Mutating an antibody Fv against a Stenotrophomonas histidine kinase

The target was a histidine kinase from the Stenotrophomonas maltophilia group, possibly just one domain of it. The site lay mostly on beta strands and neighbouring loops, mixing charged and hydrophobic side chains.

Target sequence: MNKLLDDLLAYSRSKLGDGMAIHPVDCDLAQSLGEEVELLRAALHHVPIKYEAEGDARGCFDASSLREAVHNLTTNAAKYGEHGTDVRISLEGLVDQIMITVSNTGAELSDEAFNSLFDPLRRGSHNASQGEHASLGLGLFLVREICHAHRGKVHGRWRDGRTSFVITLPKNAD

Starting Fv: VH: EVQLVESGGGLVQPGGSLRLSCAASGFTISNAAMHWVRQAPGKGLEWVASISRDGKNTYYADSVKGRFTISADTSKNTAYLQMNSLRAEDTAVYYCARESSIFNILYWGQGTLVTVSS VL: DIQMTQSPSSLSASVGDRVTITCRASQSIGDYLAWYQQKPGKAPKLLIYSADDLASGVPSRFSGSRSGTDFTLTISSLQPEDFATYYCQQDYGNPLTFGQGTKVEIK

The predicted pose of the binder on its target:
Amino acid sequence: MNKLLDDLLAYSRSKLGDGMAIHPVDCDLAQSLGEEVELLRAALHHVPIKYEAEGDARGCFDASSLREAVHNLTTNAAKYGEHGTDVRISLEGLVDQIMITVSNTGAELSDEAFNSLFDPLRRGSHNASQGEHASLGLGLFLVREICHAHRGKVHGRWRDGRTSFVITLPKNAD
Amino acid sequence: EVQLVESGGGLVQPGGSLRLSCAASGFTISNAAMHWVRQAPGKGLEWVASISRDGKNTYYADSVKGRFTISADTSKNTAYLQMNSLRAEDTAVYYCARESSIFNILYWGQGTLVTVSS
Amino acid sequence: DIQMTQSPSSLSASVGDRVTITCRASQSIGDYLAWYQQKPGKAPKLLIYSADDLASGVPSRFSGSRSGTDFTLTISSLQPEDFATYYCQQDYGNPLTFGQGTKVEIK
Repeated sequence: MNKLLDDLLAYSRSKLGDGMAIHPVDCDLAQSLGEEVELLRAALHHVPIKYEAEGDARGCFDASSLREAVHNLTTNAAKYGEHGTDVRISLEGLVDQIMITVSNTGAELSDEAFNSLFDPLRRGSHNASQGEHASLGLGLFLVREICHAHRGKVHGRWRDGRTSFVITLPKNAD
Repeated sequence: EVQLVESGGGLVQPGGSLRLSCAASGFTISNAAMHWVRQAPGKGLEWVASISRDGKNTYYADSVKGRFTISADTSKNTAYLQMNSLRAEDTAVYYCARESSIFNILYWGQGTLVTVSS
Repeated sequence: DIQMTQSPSSLSASVGDRVTITCRASQSIGDYLAWYQQKPGKAPKLLIYSADDLASGVPSRFSGSRSGTDFTLTISSLQPEDFATYYCQQDYGNPLTFGQGTKVEIK
């Protein structure tokens, strides 16, 4: 309940043009996301969660907001993923950017369907109940706002039986 | 650091067989889709085969279908390309390649030469 | 299969020139197109992914664009290290397919 209210307030501020505030500091996302994954494993104990980090994931980030983004993507993956299959979280540190992927096994989604998942006000749905759908849309909207505040982006793609949400961020705000 | 090292190339007669290996380091091979891409001398890049990260889906170019088999062995962190019934047109440098999270090929090995000649 | 028709097959250019290479897909592939650079004796190197996103560590003189099924790689001011062969590749679906390549040569 408090999370849904906070998400609605963030959505309202974004629609009014205020944008999301973040507080980037030098940090190691591999460690920060590793801590979030352990909390998610405890909370989602019947869903296998695999976490892999590659490369150098140090940079200038608001780790708290990125943990929230991964939390939202992972809970969606567990909720809408095929029963008995894993959720995979990968972190790739490249020379000047970071990629974070959260993926689950699931039915194919079109690019149009992916785009509408980021808009909680969309008409019509092929997904869960309206309440869950609204919460899902707010969670993914928040992920996009966190990415935008870091001068990055998020997009979804389905391939080979898996749905993936991919966050791409620059390592430094410069 | 992600690295891919191919081996197993060499000279083989038409009709023969070779198995190429791609030893991976810096990542677990079951975490990424893997590809074989070849390049005949003086020619362009040709995709040969792919294996999905979970090993459940394999894909082949029409030119190699039924003759080549891609596989992965997670215990050895190695991908393989078994090449049977080799033909002169299979002569090429064979690259092992790995996808990034966004499904583009980001990591390439240095290649291994396969020459099919009488 | 999705065919990628790349043009020109070769071009000659001078340092400082603006160079444009095009690639056409035989069907809609969205933005799922990558551009690679390859120098003789070397493995290919990713330049552009998702049609217009610059790969990590690639100079900003490289850019990509899409109009429908037509894709363009642009080098805004050619440098000596840019003389190479360039390939487009669709990653929309299997089988993955490459364009035939464009060799950029010094004039």

Numbering runs sequentially along each chain, and residues not marked heavy or light belong to the target. All structures were predicted, and the binding outcomes came from scoring those models rather than from measurement. Each variant was built on and compared with the baseline, the best design up to that point.

Three heavy-chain prolines, S to P at position 101, F to P at position 103 and L to P at position 106, were predicted to impair binding. Heavy S101 had hydrogen bonded to E92 and T101, whereas proline, lacking a hydroxyl and a backbone NH, only rested against T101. Heavy 103 kept R157 but lost R159, and heavy 106 left L94. No single proline could be blamed.

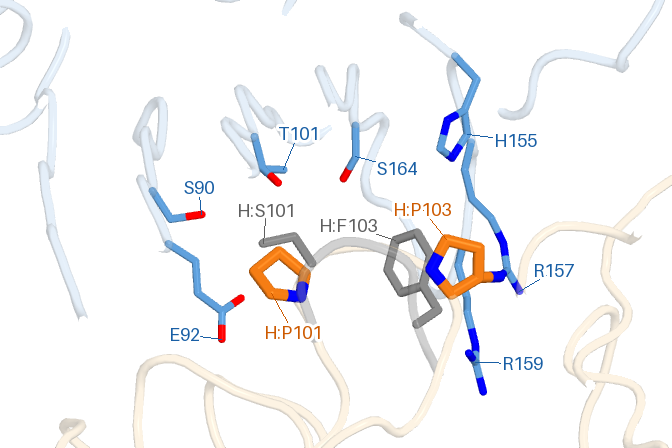
Heavy S101P and F103P near E92, T101, R157 and R159, with old side chains gray, new ones orange and target residues blue. The close-ups each come from a single predicted structure, whose polar contacts are dashed; the text goes by what most predictions agree on, which may be fewer bonds.

With heavy R to M at position 53, heavy S to N at position 100 and light S to N at position 56, computed binding went down. Methionine replaced a positive charge near R88 and R162 with packing on R88, and heavy 100 still only grazed E92. Light S56 had fitted against L94 and Q97 while hydrogen bonding to V95 and D96. Asparagine retained only Q97, and light G57 lost its backbone bond to D96, plausibly outweighing any electrostatic relief.

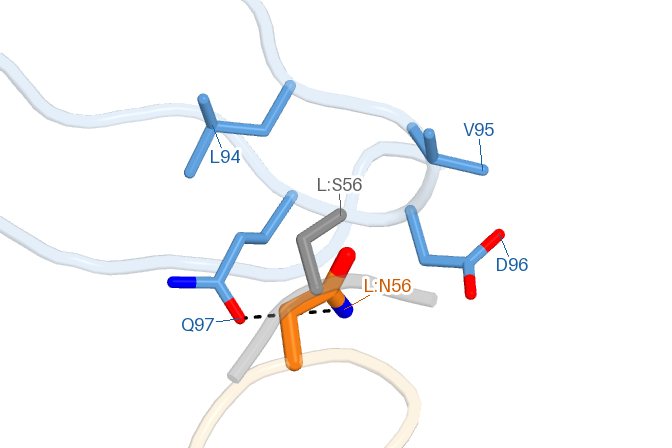
Light S56N beside L94, V95, D96 and Q97.

Heavy N to Y at position 57 was predicted to be advantageous and became the baseline. Asparagine had made no consistent contact, but the larger ring reached D160, as did heavy S52. Some contacts elsewhere were traded, yet covering this exposed loop seemed the likeliest source of the gain.

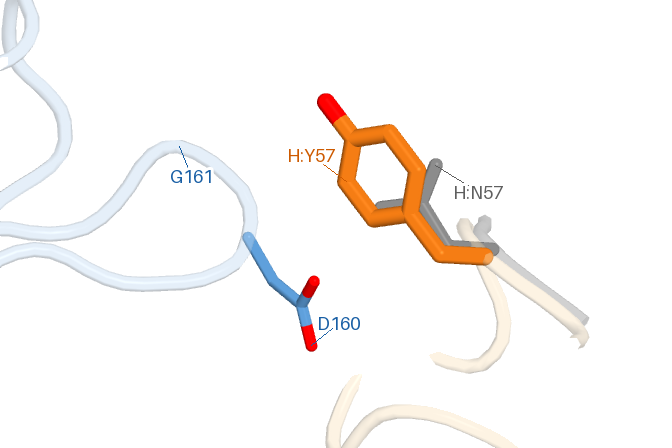
Heavy N57Y next to D160 and G161.

Pairing heavy N to H at position 31 with light L to Y at position 96 was predicted to improve binding, and both mutations were carried forward. Histidine still lay against E52 but gave up asparagine's hydrogen bonds to E52 and R88, while heavy R53 gained a salt bridge to E52. Light L96 had no lasting contact, whereas the tyrosine hydrogen bonded to R159. Either mutation could have been responsible.

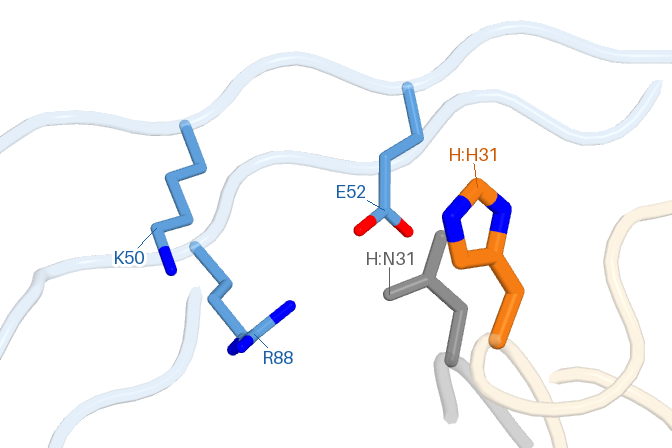
Heavy N31H with K50, E52 and R88.

Computed binding fell sharply for heavy Y to D at position 57 together with Y to L at position 59. Both tyrosines had packed against D160, heavy Y59 also hydrogen bonding to it, and neither replacement held on. The loop lost its aromatic cover, and the new aspartate may also have been repelled by D160.

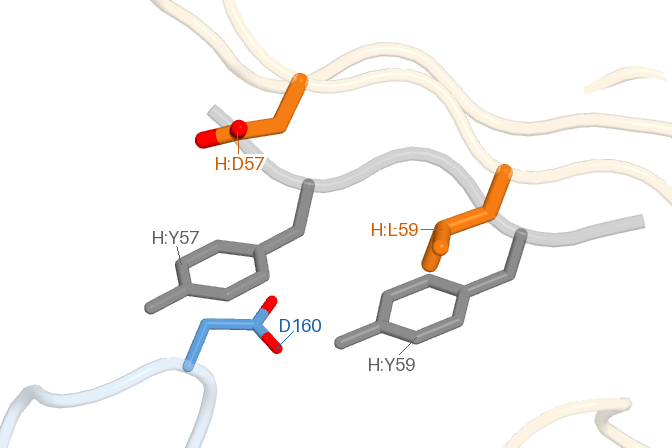
Heavy Y57D and Y59L near D160.

Light Y to N at position 32 was predicted to be damaging. The tyrosine had spanned D111, H155 and R157 and hydrogen bonded to D111. Asparagine merely brushed D111 and R157, suggesting that a polar group could not substitute for the ring's reach and surface.

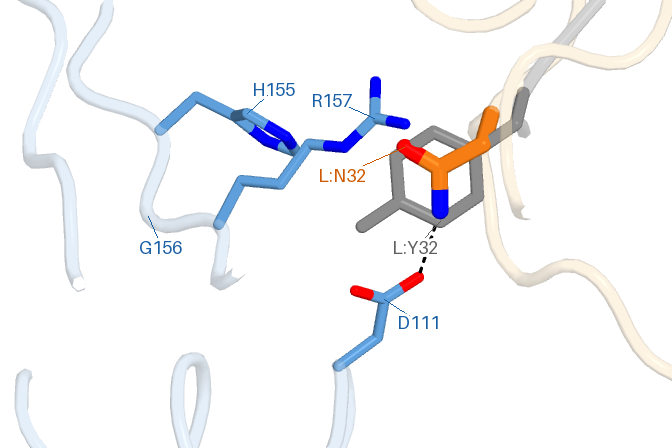
Light Y32N facing D111, H155 and R157.

Light Y to D at position 96 was predicted to impair binding severely. The hydrogen bond to R159 became a salt bridge, which looks attractive on paper, but heavy F103 lost its packing on R159 and light Y32 came away from H155. The ring may have supported those neighbours, and a partly buried carboxylate can cost more in lost hydration than an ion pair repays.

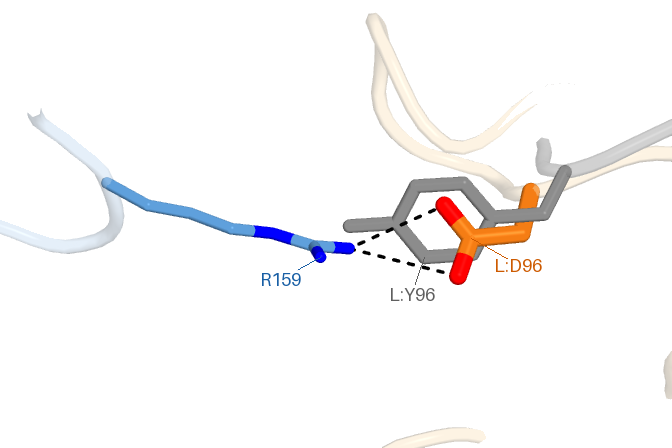
Light Y96D beside R159.

A variant combining heavy Y to F at position 107, light S to Y at position 56 and light Y to T at position 92 lowered computed binding. Heavy 107 exchanged a hydrogen bond to E92 for packing on L94, and light 92 remained marginal. Light Y56 leaned on D96 and P170 without any of serine's hydrogen bonds. The whole pose shifted, which blurred attribution, but a larger residue at light 56 had again disrupted that network.

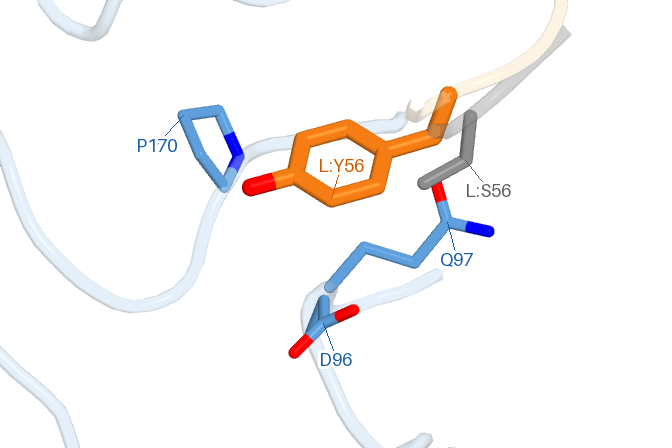
Light S56Y near D96, Q97 and P170, with the old binder laid onto the new pose.

Computed binding went up with heavy S to N at position 52, S to P at position 101 and I to L at position 102, and all three entered the baseline. Heavy 52 stayed at the fringe of D160. Proline sacrificed the hydrogen bonds to E92 but sat against M99, T101 and V166. Leucine kept isoleucine's contacts with M99, H155 and V166 and added R157, including a backbone hydrogen bond. Better coverage of this largely nonpolar patch was a reasonable explanation, although no mutation was isolated. Proline at heavy 101 was evidently acceptable here, hinting that the earlier triple-proline variant had suffered at heavy 103 or 106.

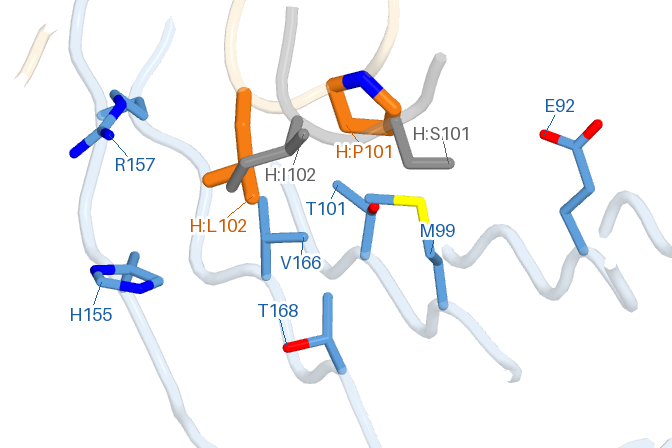
Heavy S101P and I102L among E92, M99, T101, H155, R157 and V166.

Heavy R to H at position 53 plus S to D at position 100 was predicted to be damaging. Arginine had formed a salt bridge with E52, despite lying against the like-charged R88, while histidine engaged R162 instead. Heavy T28 and H31 lost their hydrogen bonds to E54. Heavy D100 hardly reached M99, so it added a charge with no evident partner. Either change could have contributed.

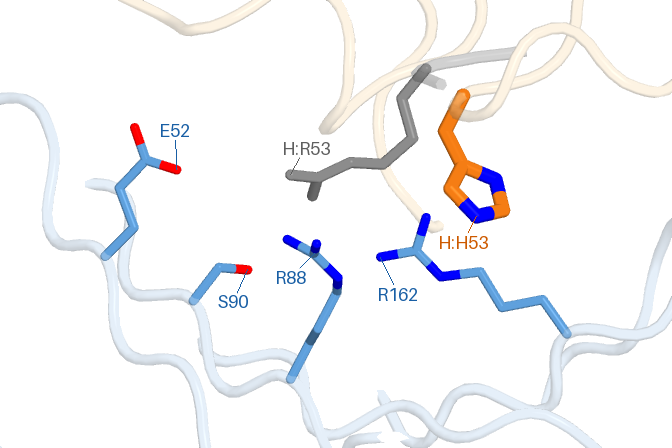
Heavy R53H among E52, R88 and R162.

Heavy P to L at position 101 with Y to F at position 107 was predicted to be tolerated, leaving the baseline unchanged. Leucine kept M99 and T101 and swapped V166 for S90, while heavy 107 stayed peripheral to E92 and L94. Heavy 101 apparently had room for more than one nonpolar shape.

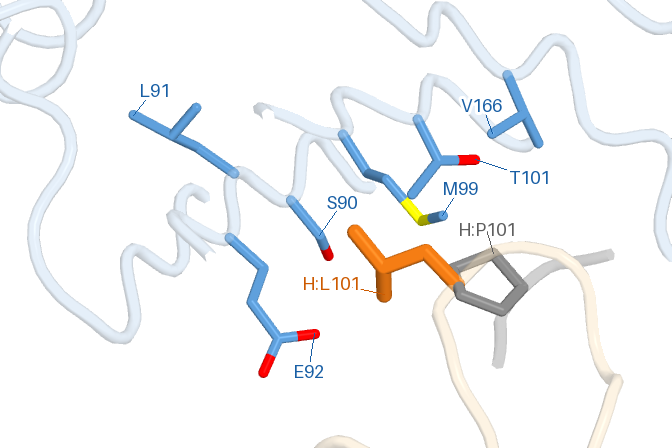
Heavy P101L against S90, M99, T101 and V166.

Computed binding held about level after heavy F to Y at position 27 and Y to S at position 59, and neither was kept. Heavy 27 only skimmed E54 in either form. Serine abandoned the packing and hydrogen bond to D160, while light D91 and Y96 gained contacts with R159. Those may have compensated, but heavy Y59 looked dispensable, pointing to heavy 57, or the double loss, as the trouble when both tyrosines were replaced.

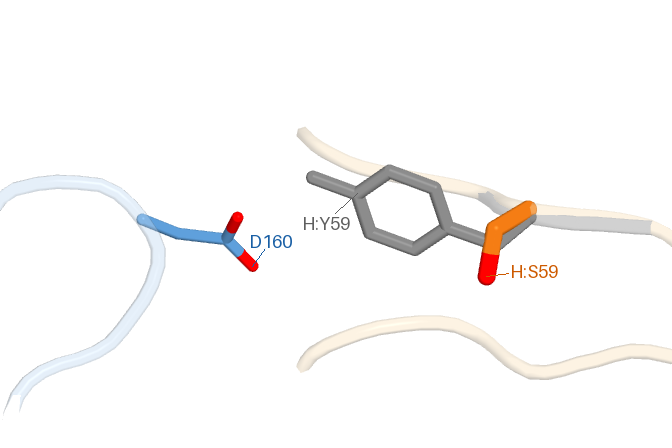
Heavy Y59S near D160.

Heavy S to T at position 100 was also predicted to be tolerated and was not adopted. The extra methyl group turned a glancing contact with M99 into packing, and the light chain gained hydrogen bonds to D111 and R159. However, heavy E99 lost its salt bridge to R159 and heavy L102 its backbone bond to R157, so gains and losses may have cancelled.

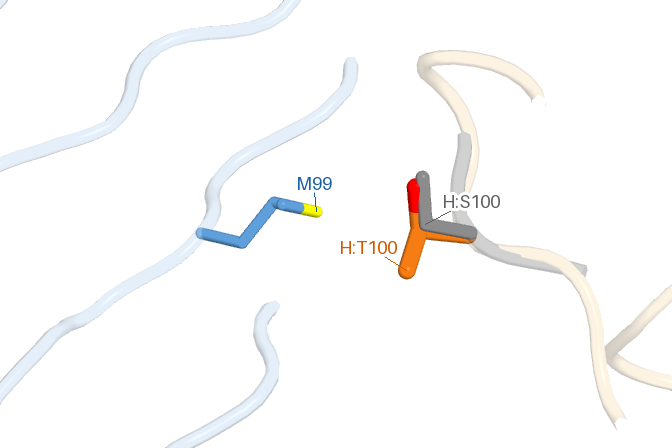
Heavy S100T beside M99.

On its own, heavy Y to F at position 107 left computed binding essentially unchanged, and the baseline stood. Phenylalanine settled against L94, which tyrosine had scarcely touched. The hydroxyl no longer bonded to E92 in this baseline, so there was probably little to lose.

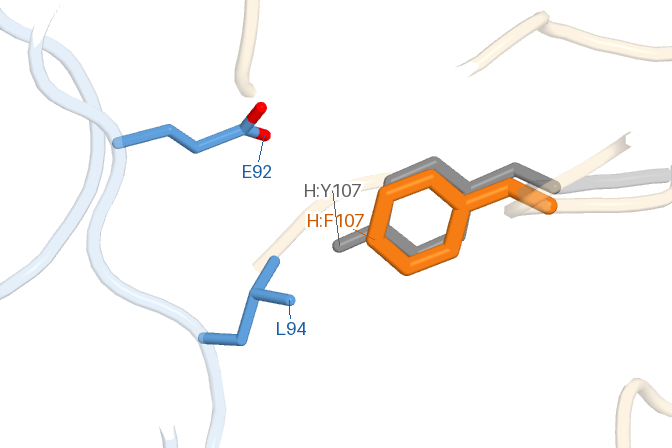
Heavy Y107F near E92 and L94.

The best design carried heavy H31, N52, Y57, P101 and L102 with light Y96. It had a confidently modelled interface and was predicted to bind far better than the starting Fv.

Best design: VH: EVQLVESGGGLVQPGGSLRLSCAASGFTISHAAMHWVRQAPGKGLEWVASINRDGKYTYYADSVKGRFTISADTSKNTAYLQMNSLRAEDTAVYYCARESPLFNILYWGQGTLVTVSS VL: DIQMTQSPSSLSASVGDRVTITCRASQSIGDYLAWYQQKPGKAPKLLIYSADDLASGVPSRFSGSRSGTDFTLTISSLQPEDFATYYCQQDYGNPYTFGQGTKVEIK

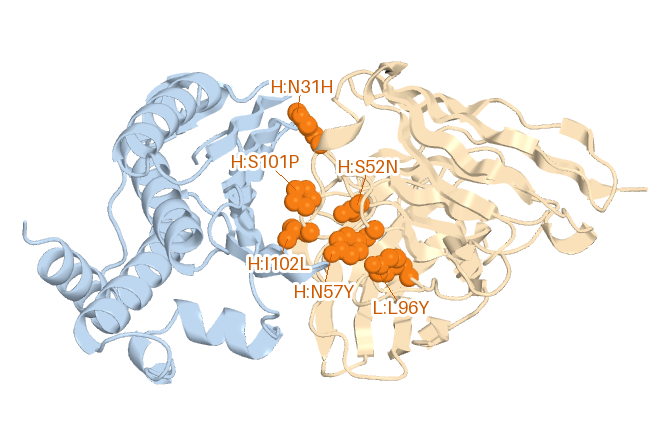
The final complex, with the target pale blue, the binder pale orange and side chains that differ from the start as orange spheres.

For this target, the predictions favored nonpolar residues at heavy 101 (proline or leucine) and heavy 102 over M99, T101 and V166. They favored aromatic rings around the charged strand and loop: light Y32 on R157, heavy F103 along R157 to R159, light Y96 at R159 and heavy Y57 on D160. Small, hydrogen-bonding light S56 appeared to suit the L94 to Q97 loop, and heavy R53 seemed worth keeping opposite E52, though both were only changed alongside other mutations. Salt bridges from heavy R98 to E92, heavy E99 to R159, and light D52 and D53 to K153 completed the model but went untested.

Heavy 27, 59, 100 and 107 allowed some substitution without predicted gain. The models argued against shrinking the tyrosines at light 32 or 96, even to gain a salt bridge, stripping both rings from D160, enlarging light 56, or loading the heavy CDR3 loop with several prolines at once.